# A nanobody against a Glycomyces HPr protein

The target is an HPr family phosphocarrier protein from Glycomyces: MAERRVKVTTEVGIQARPATVFVETAAQSAGEVFIAKTDGERHDAKSILQVLVLDVRPGDEIVLTGDDEDVLDRLAALVSASGTTGEHAGAEDGRDFADIDER

The starting binder is a nanobody (VHH): EVQLVESGGGLVQPGGSLRLSCAASDYLSRFNAMGWYRQAPGKGREFVAAITSGGRTDYADSVKGRFTISRDNSKNTVYLQMNSLRAEDTAVYYCAAVRLGGRSFLYWGQGTQVTVSS

The predicted pose of the binder on its target:
Amino acid sequence: MAERRVKVTTEVGIQARPATVFVETAAQSAGEVFIAKTDGERHDAKSILQVLVLDVRPGDEIVLTGDDEDVLDRLAALVSASGTTGEHAGAEDGRDFADIDER
Amino acid sequence: EVQLVESGGGLVQPGGSLRLSCAASDYLSRFNAMGWYRQAPGKGREFVAAITSGGRTDYADSVKGRFTISRDNSKNTVYLQMNSLRAEDTAVYYCAAVRLGGRSFLYWGQGTQVTVSS
């Protein structure tokens, strides 16, 4: 499984509508997708209950785990307003957010 | 106002069984998911089990094969059947429910104590 460590820099973290988008994006992976806070246990990133209870806030560091690296990169971009480089998400990171919203 | 009320906790010996209930004050079909968390003294809340409105279930690895989540829509109640109980299952068990809409709502019950001791 691939892994992405991401510092959450969005203003609301993973709450409310961002949490719904996060879970729907994770669901695009055919395989499992996990989310954890640093030193925490893994939770199912496809479960809206588990994601909301995790209570990811701005400034938290999370670890995303799964086999679909494109989905992991999109999830990292959702929680990192401009912190994710183009290395994993392509040349212009803002385009990834537009793709998620246009579904 | 949504209320979740847990019941069925108690003292049980290792290897024993308990069945927890979580009665909701609203139709279960109005929640996207419901589930159980637990909290042992000095620890954070830990995921135990969840069931979606479509019936898909999920379990923490530590309880797979021993615990079963189910629901009865006619009684607006979610159950947790706990078998082969161990001392490490000792905790306060909380029912949780999520309703999605324009805003997301997370509801918690007040908890029911489960103690597994000789």

The site centres on the target's helical residues Ile48, Leu49, Gln50, Leu52 and Val53, with Thr20, also helical, nearby. Target loops add Gln15, Ala16, Asp44, Lys46 and Ser47. Numbering runs sequentially along each chain, without an antibody scheme. All structures and binding outcomes here are computer predictions, with nothing measured.

At the start, the nanobody's framework sets Tyr37 against target Leu49 and Val53, Phe47 against Gln50, and Trp108 against Val53. From CDR3, Val98 meets Leu49 and Leu52, Leu100 meets Ile48, and Leu106 meets Val53. In CDR2, Asp58 hydrogen-bonds to target Gln50 but lies near the like-charged target Asp44.

Every edit is to the nanobody. Each candidate is made from and compared with the current lead, initially the starting design.

## CDR2 and CDR3 along the helix

Q: What happens with Asp58Asn/Val98Phe, in CDR2 and CDR3?

A: The candidate is predicted to bind more weakly. Asp58 bonded to target Gln50 and Val98 rested against Leu49 and Leu52, but the new side chains cannot be placed reliably. Asparagine removes a repelling charge, while phenylalanine may crowd the leucines; their effects cannot be separated.

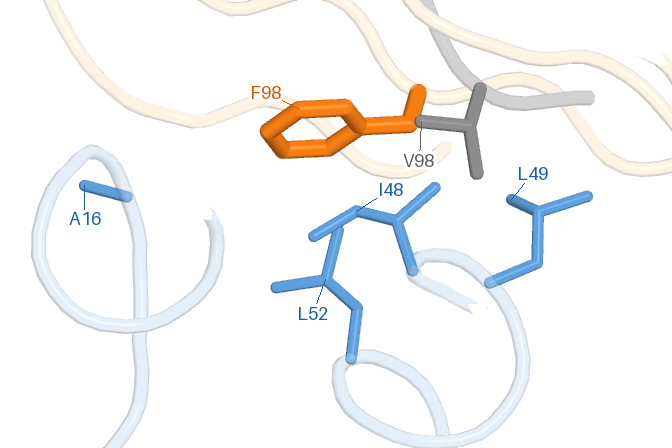
Val98Phe is shown near target Ala16, Ile48, Leu49 and Leu52, with the old side chain gray, the new one orange and target residues blue. The close-ups each come from a single predicted structure, whose polar contacts are dashed; a bond that most other predictions lack is treated as absent in the text.

Q: How does Val98Leu/Leu106Tyr, both in CDR3, compare?

A: It is predicted to be neutral, and the current lead stays. The nanobody docks differently: Leu98 keeps target Leu49 but exchanges Leu52 for Gln50, and Tyr106 trades the Val53 contact for hydrogen bonds to Ser47 and Gln50. The polar gains may simply offset the lost packing.

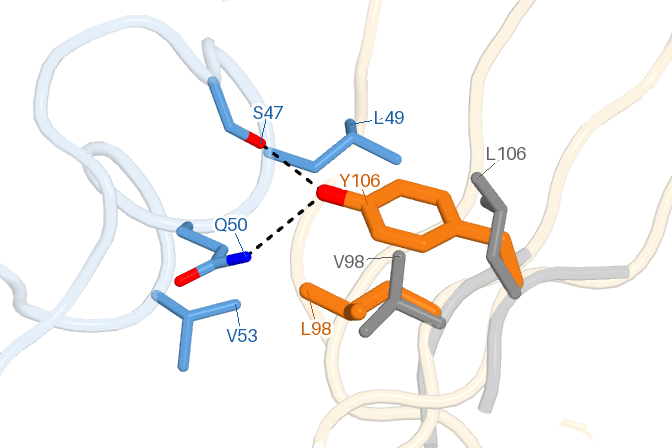
Val98Leu/Leu106Tyr is shown with target Ser47, Leu49, Gln50 and Val53, the old binder overlaid on the new pose.

Q: What does Asp58Leu do alone?

A: This edit is predicted to be deleterious, and leaves the docking uncertain. Leucine removes the repulsion from target Asp44 but cannot make aspartate's hydrogen bond to Gln50. Removing the charge, it seems, is not enough by itself.

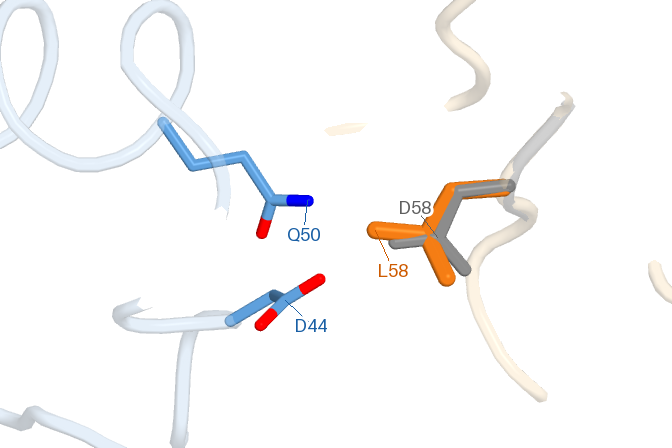
Asp58Leu is overlaid on the earlier pose beside target Asp44 and Gln50.

Q: Suppose CDR3 takes two charges, with Val98Glu/Leu100Lys?

A: Weaker binding is predicted. The original residues covered target Leu49, Leu52 and Ile48, and no dependable arrangement emerges for their replacements. Burying charges against hydrocarbon means stripping away their water, a likely cost for either edit.

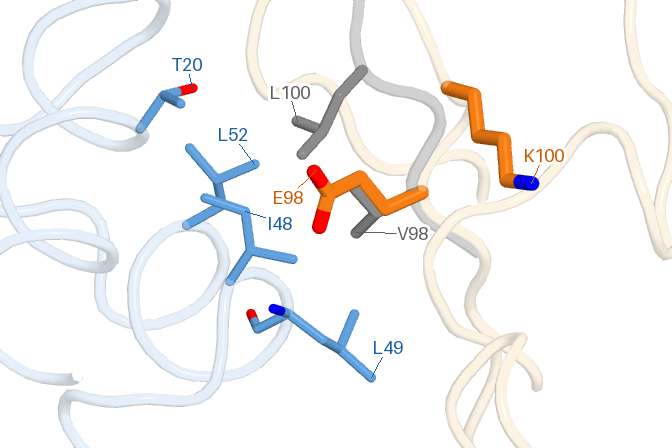
Val98Glu/Leu100Lys is overlaid on the earlier pose near target Thr20, Ile48, Leu49 and Leu52.

## CDR1 and CDR3 around Ile48 and Leu49

Q: What comes of Gly35Arg in CDR1 together with Ser104Thr in CDR3?

A: The pair is predicted to bind more weakly, with no clear pose. Gly35 only grazed target Leu49, as Ser104 did Ala16 and Leu52. A long, charged arginine may not fit where glycine sat, though threonine could share the blame.

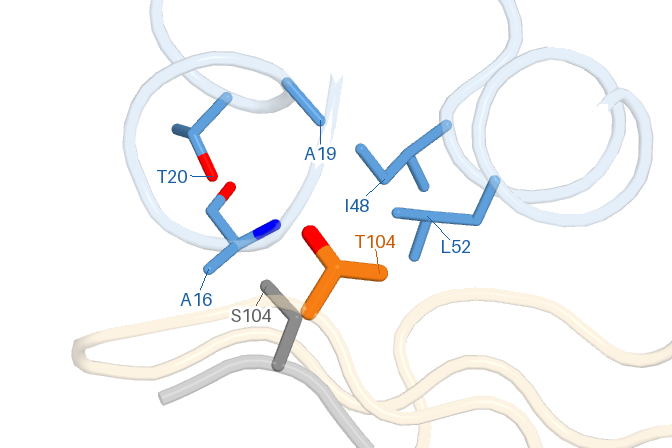
Ser104Thr is overlaid on the earlier pose near target Ala16, Thr20, Ile48 and Leu52.

Q: And Leu100Gln/Ser104Ile, within CDR3?

A: These edits are predicted to be deleterious. Glutamine puts a polar amide where leucine met target Ile48, while isoleucine adds bulk where serine brushed Ala16 and Leu52. Either might disturb the loop, but the placement is too uncertain to tell.

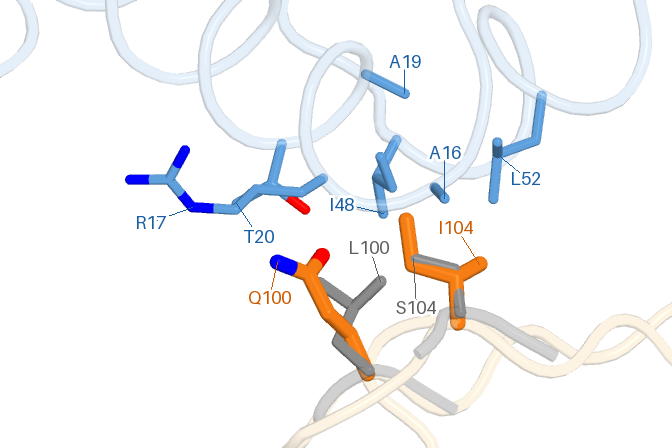
Leu100Gln/Ser104Ile is overlaid on the earlier pose near target Ala16, Thr20, Ile48 and Leu52.

Q: How does Ala33Leu/Val98Lys, spanning CDR1 and CDR3, fare?

A: It is predicted to bind more weakly, and its position is unresolved. Ala33 lay at the edge of target Leu49, and Val98 covered Leu49 and Leu52. Lysine's charge plausibly suits those leucines poorly, although the larger residue at 33 may also interfere.

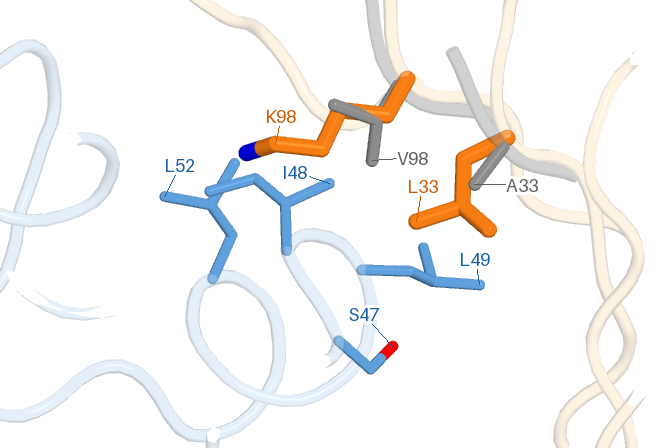
Ala33Leu/Val98Lys is overlaid on the earlier pose near target Ser47, Ile48, Leu49 and Leu52.

## The positions facing Gln50 and Ile48

Q: What if Asp58Leu is paired with Leu100Tyr?

A: Predicted binding is weaker. The originals engaged target Gln50 and Ile48, and the replacements have no trustworthy contacts. Since Asp58Leu was already unfavorable alone, this says little about tyrosine.

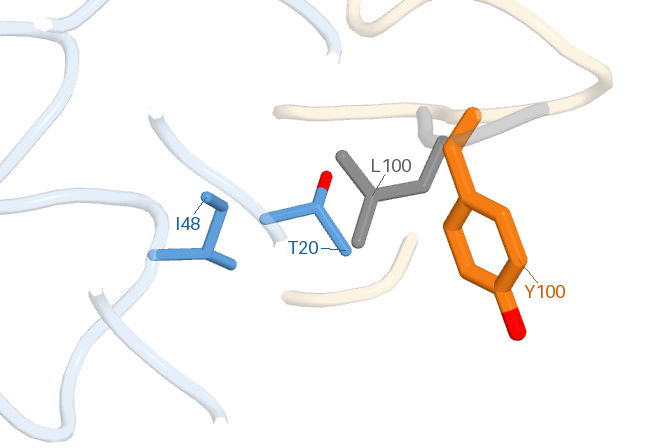
Leu100Tyr is overlaid on the earlier pose beside target Thr20 and Ile48.

Q: What about a shorter hydrophobic residue in CDR2, Asp58Val?

A: The edit is predicted to be deleterious, with no settled docking. Like leucine, valine drops the charge near target Asp44 but has no group to bond with Gln50. An aliphatic swap here apparently brings nothing to replace that bond.

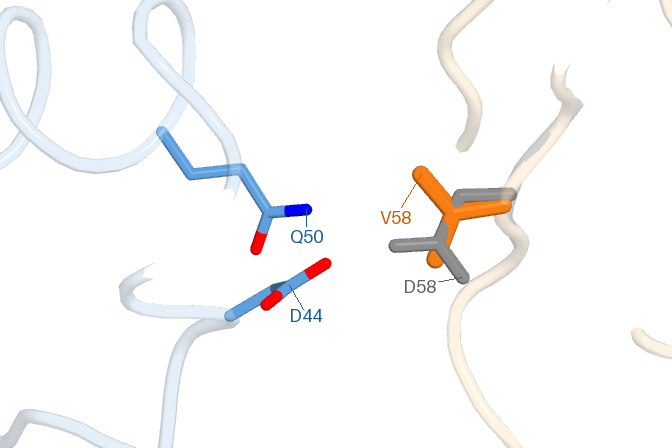
Asp58Val is overlaid on the earlier pose beside target Asp44 and Gln50.

Q: What is the effect of Leu100Phe in CDR3?

A: The candidate is predicted to bind more weakly. Leucine lay against target Ile48, whereas the ring finds no convincing position. Both are hydrophobic, so size or shape probably matters here too.

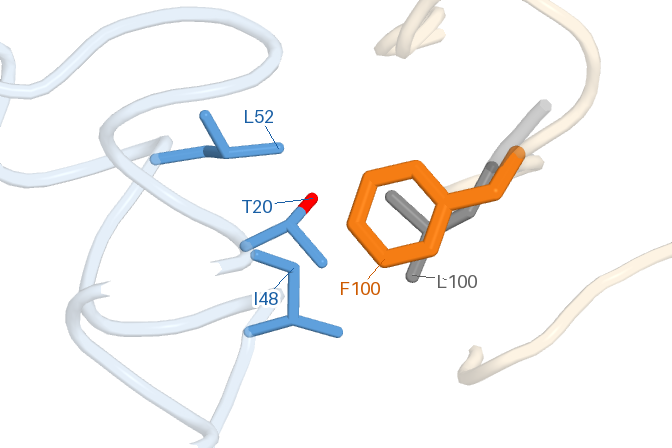
Leu100Phe is overlaid on the earlier pose near target Thr20, Ile48 and Leu52.

## CDR2 and the flanks of CDR3

Q: Where does Asp58Pro/Ala96Leu, in CDR2 and at the base of CDR3, take us?

A: It is predicted to bind more tightly and becomes the current lead. Pro58 gives up both the bond to target Gln50 and the repulsion from Asp44, making no lasting contact. Leu96 presses against Leu49, which alanine only skimmed.

The pose shifts, bringing nanobody Phe47 onto Leu49 as well. Nanobody Thr52 now touches Asp101 in the target's tail and hydrogen-bonds to its backbone. The gain may come from this repositioning, and neither edit can be credited alone.

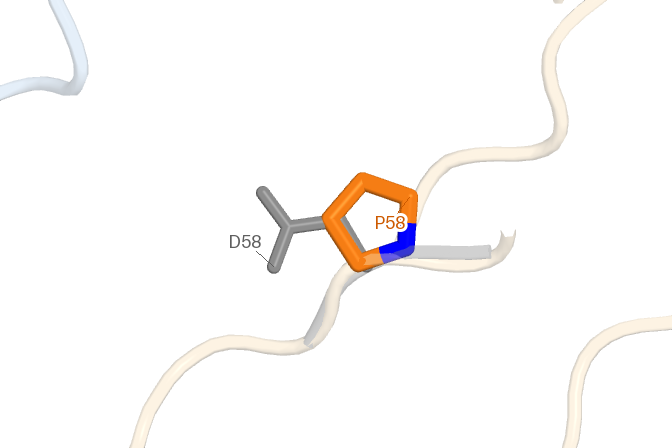
Asp58Pro is shown with the old binder overlaid on the new pose and no target residue close enough to draw.

Q: From there, what does Pro58Glu/Phe105Gln do?

A: The pair is predicted to be beneficial and is carried forward. Where proline had no stable partner, Glu58 lies against target Ser47 and hydrogen-bonds to it and Gln50, despite the nearby Asp44. In CDR3, Gln105 keeps phenylalanine's contacts with Ala16 and Leu52 and adds a hydrogen bond to the Ala16 backbone.

The pose moves again. Nanobody Ala33 gains Leu49, while Thr52 and Arg56 release the target's Asp101 and Glu102. The new bonds beside the hydrophobic patch plausibly outweigh those losses, though each edit's share is unknown.

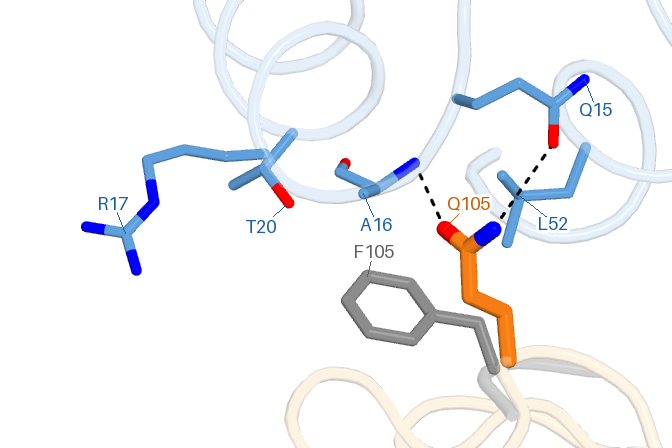
Phe105Gln is shown among target Gln15, Ala16, Arg17, Thr20 and Leu52.

Q: What follows from Val98Glu/Gln105Phe?

A: Much weaker binding is predicted, without a reliable pose. Glutamate replaces the valine against target Leu49 and Leu52, and phenylalanine cannot make glutamine's bond to Ala16. Phe105 was tolerated in earlier leads, which casts suspicion on the charge without proving it responsible.

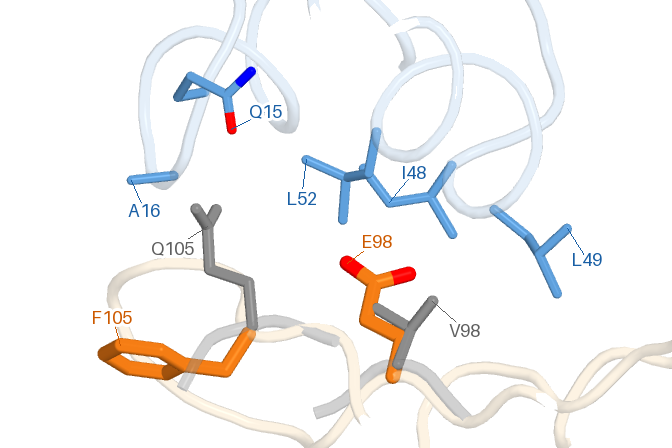
Val98Glu/Gln105Phe is overlaid on the earlier pose near target Ala16, Ile48, Leu49 and Leu52.

Q: What happens if Leu96Ala restores the original residue?

A: This candidate is predicted to bind more tightly and takes over as the current lead. Ala96 has only glancing contact with target Leu49, where leucine sat firmly, and nanobody Ala33 and Phe47 also lose Leu49. The contacts do not explain the gain, but Leu96 is evidently dispensable alongside Glu58 and Gln105.

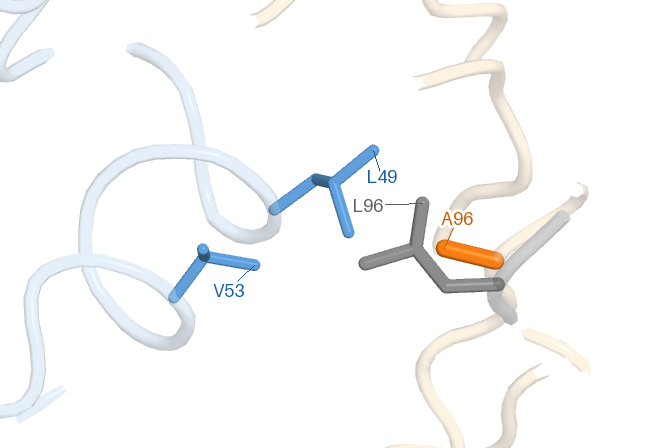
Leu96Ala is shown beside target Leu49 and Val53.

## The hydrophobic face and its CDR1 edge

Q: How does a small polar residue in CDR3, Val98Ser, behave?

A: It is predicted to bind far more weakly. The nanobody adopts another pose, in which serine touches target Leu49 but loses valine's contact with Leu52. This single edit suggests that position 98 needs enough nonpolar surface to span the leucines.

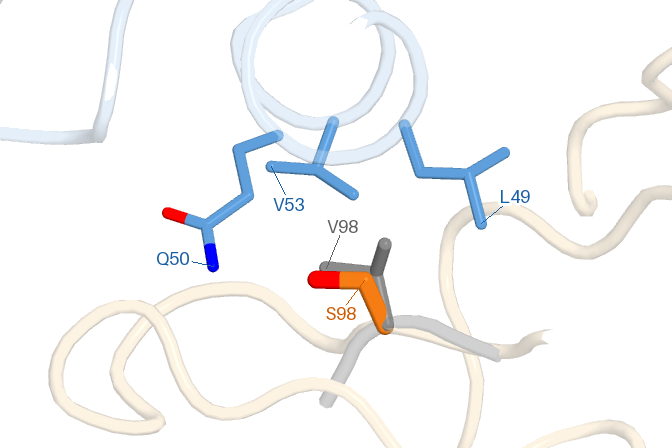
Val98Ser is shown with target Leu49, Gln50 and Val53, the old binder overlaid on the new pose.

Q: What about Asn32Thr in CDR1?

A: The edit is predicted to be strongly deleterious. Threonine sits against target Ile48, which asparagine scarcely reached, so the contacts offer no explanation. Asparagine may help shape the loop, but that is conjecture.

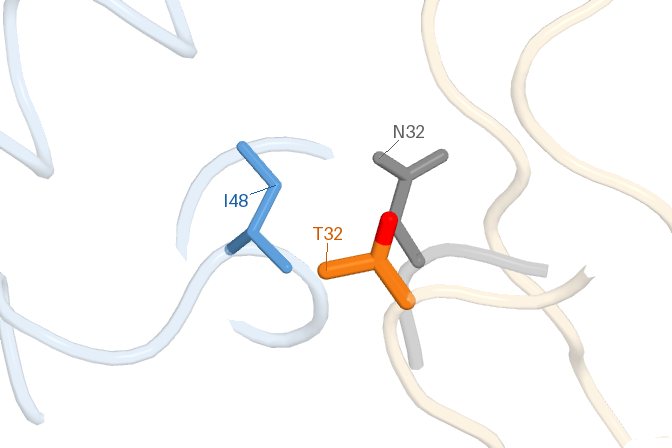
Asn32Thr is shown beside target Ile48.

Q: How does CDR3 respond to Val98Pro/Leu106Gly?

A: Predicted binding is much weaker, and the docking becomes indeterminate. Val98 and Leu106 together covered target Leu49, Leu52 and Val53. Proline constrains the backbone, while glycine loosens it and removes a side chain, so either could undo that fit.

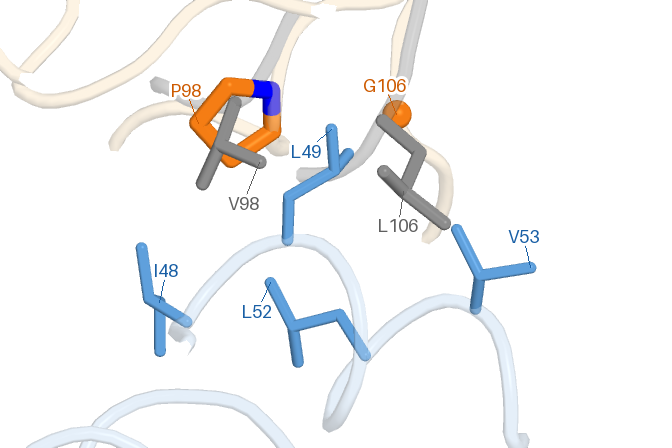
Val98Pro/Leu106Gly is overlaid on the earlier pose near target Ile48, Leu49, Leu52 and Val53.

Q: What does swapping isomers, Leu106Ile, do?

A: The candidate is predicted to bind much more weakly. Isoleucine still meets target Val53, and nanobody Ala33 and Ala50 gain Leu49. However, Leu100 moves from target Ile48 to Ala16, and Gln105 loses both its bond and its packing with Ala16. Branching closer to the backbone may rearrange CDR3 at its neighbours' expense.

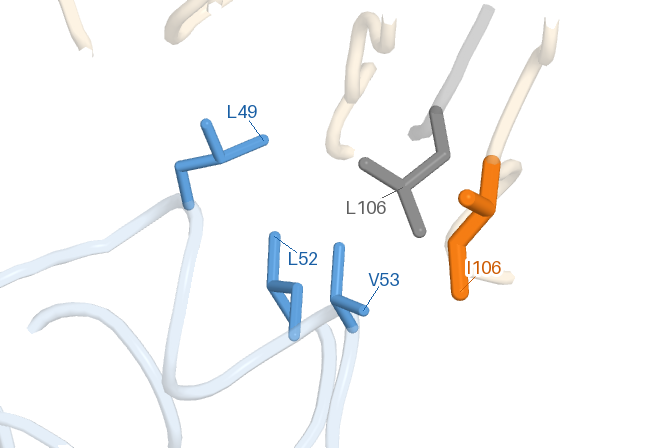
Leu106Ile is shown beside target Leu49, Leu52 and Val53.

## The whole interface

The best design is the lead produced by Leu96Ala, which differs from the start only by Asp58Glu/Phe105Gln. It is predicted to bind far more tightly than the starting nanobody, with moderate confidence in the modelled interface.

Its sequence is: EVQLVESGGGLVQPGGSLRLSCAASDYLSRFNAMGWYRQAPGKGREFVAAITSGGRTEYADSVKGRFTISRDNSKNTVYLQMNSLRAEDTAVYYCAAVRLGGRSQLYWGQGTQVTVSS

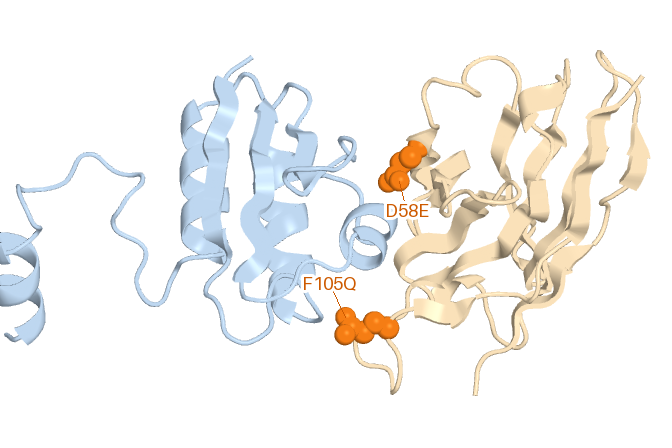
The final complex is shown with the target pale blue, the binder pale orange and side chains that differ from the start as orange spheres.

The predictions favor a closely fitted hydrophobic centre. Nanobody Val98 spans target Leu49 and Leu52, Leu100 covers Ile48, and Leu106 joins Tyr37 and Trp108 around Val53. Tyr37 also meets Leu49, and Phe47 rests against Gln50. At the rim, they favor polar side chains with some reach: in the final model Glu58 bonds to target Ser47 and Gln105 to the Ala16 backbone, a pair introduced together.

They also favor keeping Asn32 and a small Ala96. Single edits argue against leucine or valine at 58, serine at 98, phenylalanine at 100 and isoleucine at 106. Charges facing the hydrophobic patch look unfavorable too, though they appear only in combined edits. In these models, the target rewards aliphatic side chains of the matching shape, bordered by hydrogen bonds, more than added bulk.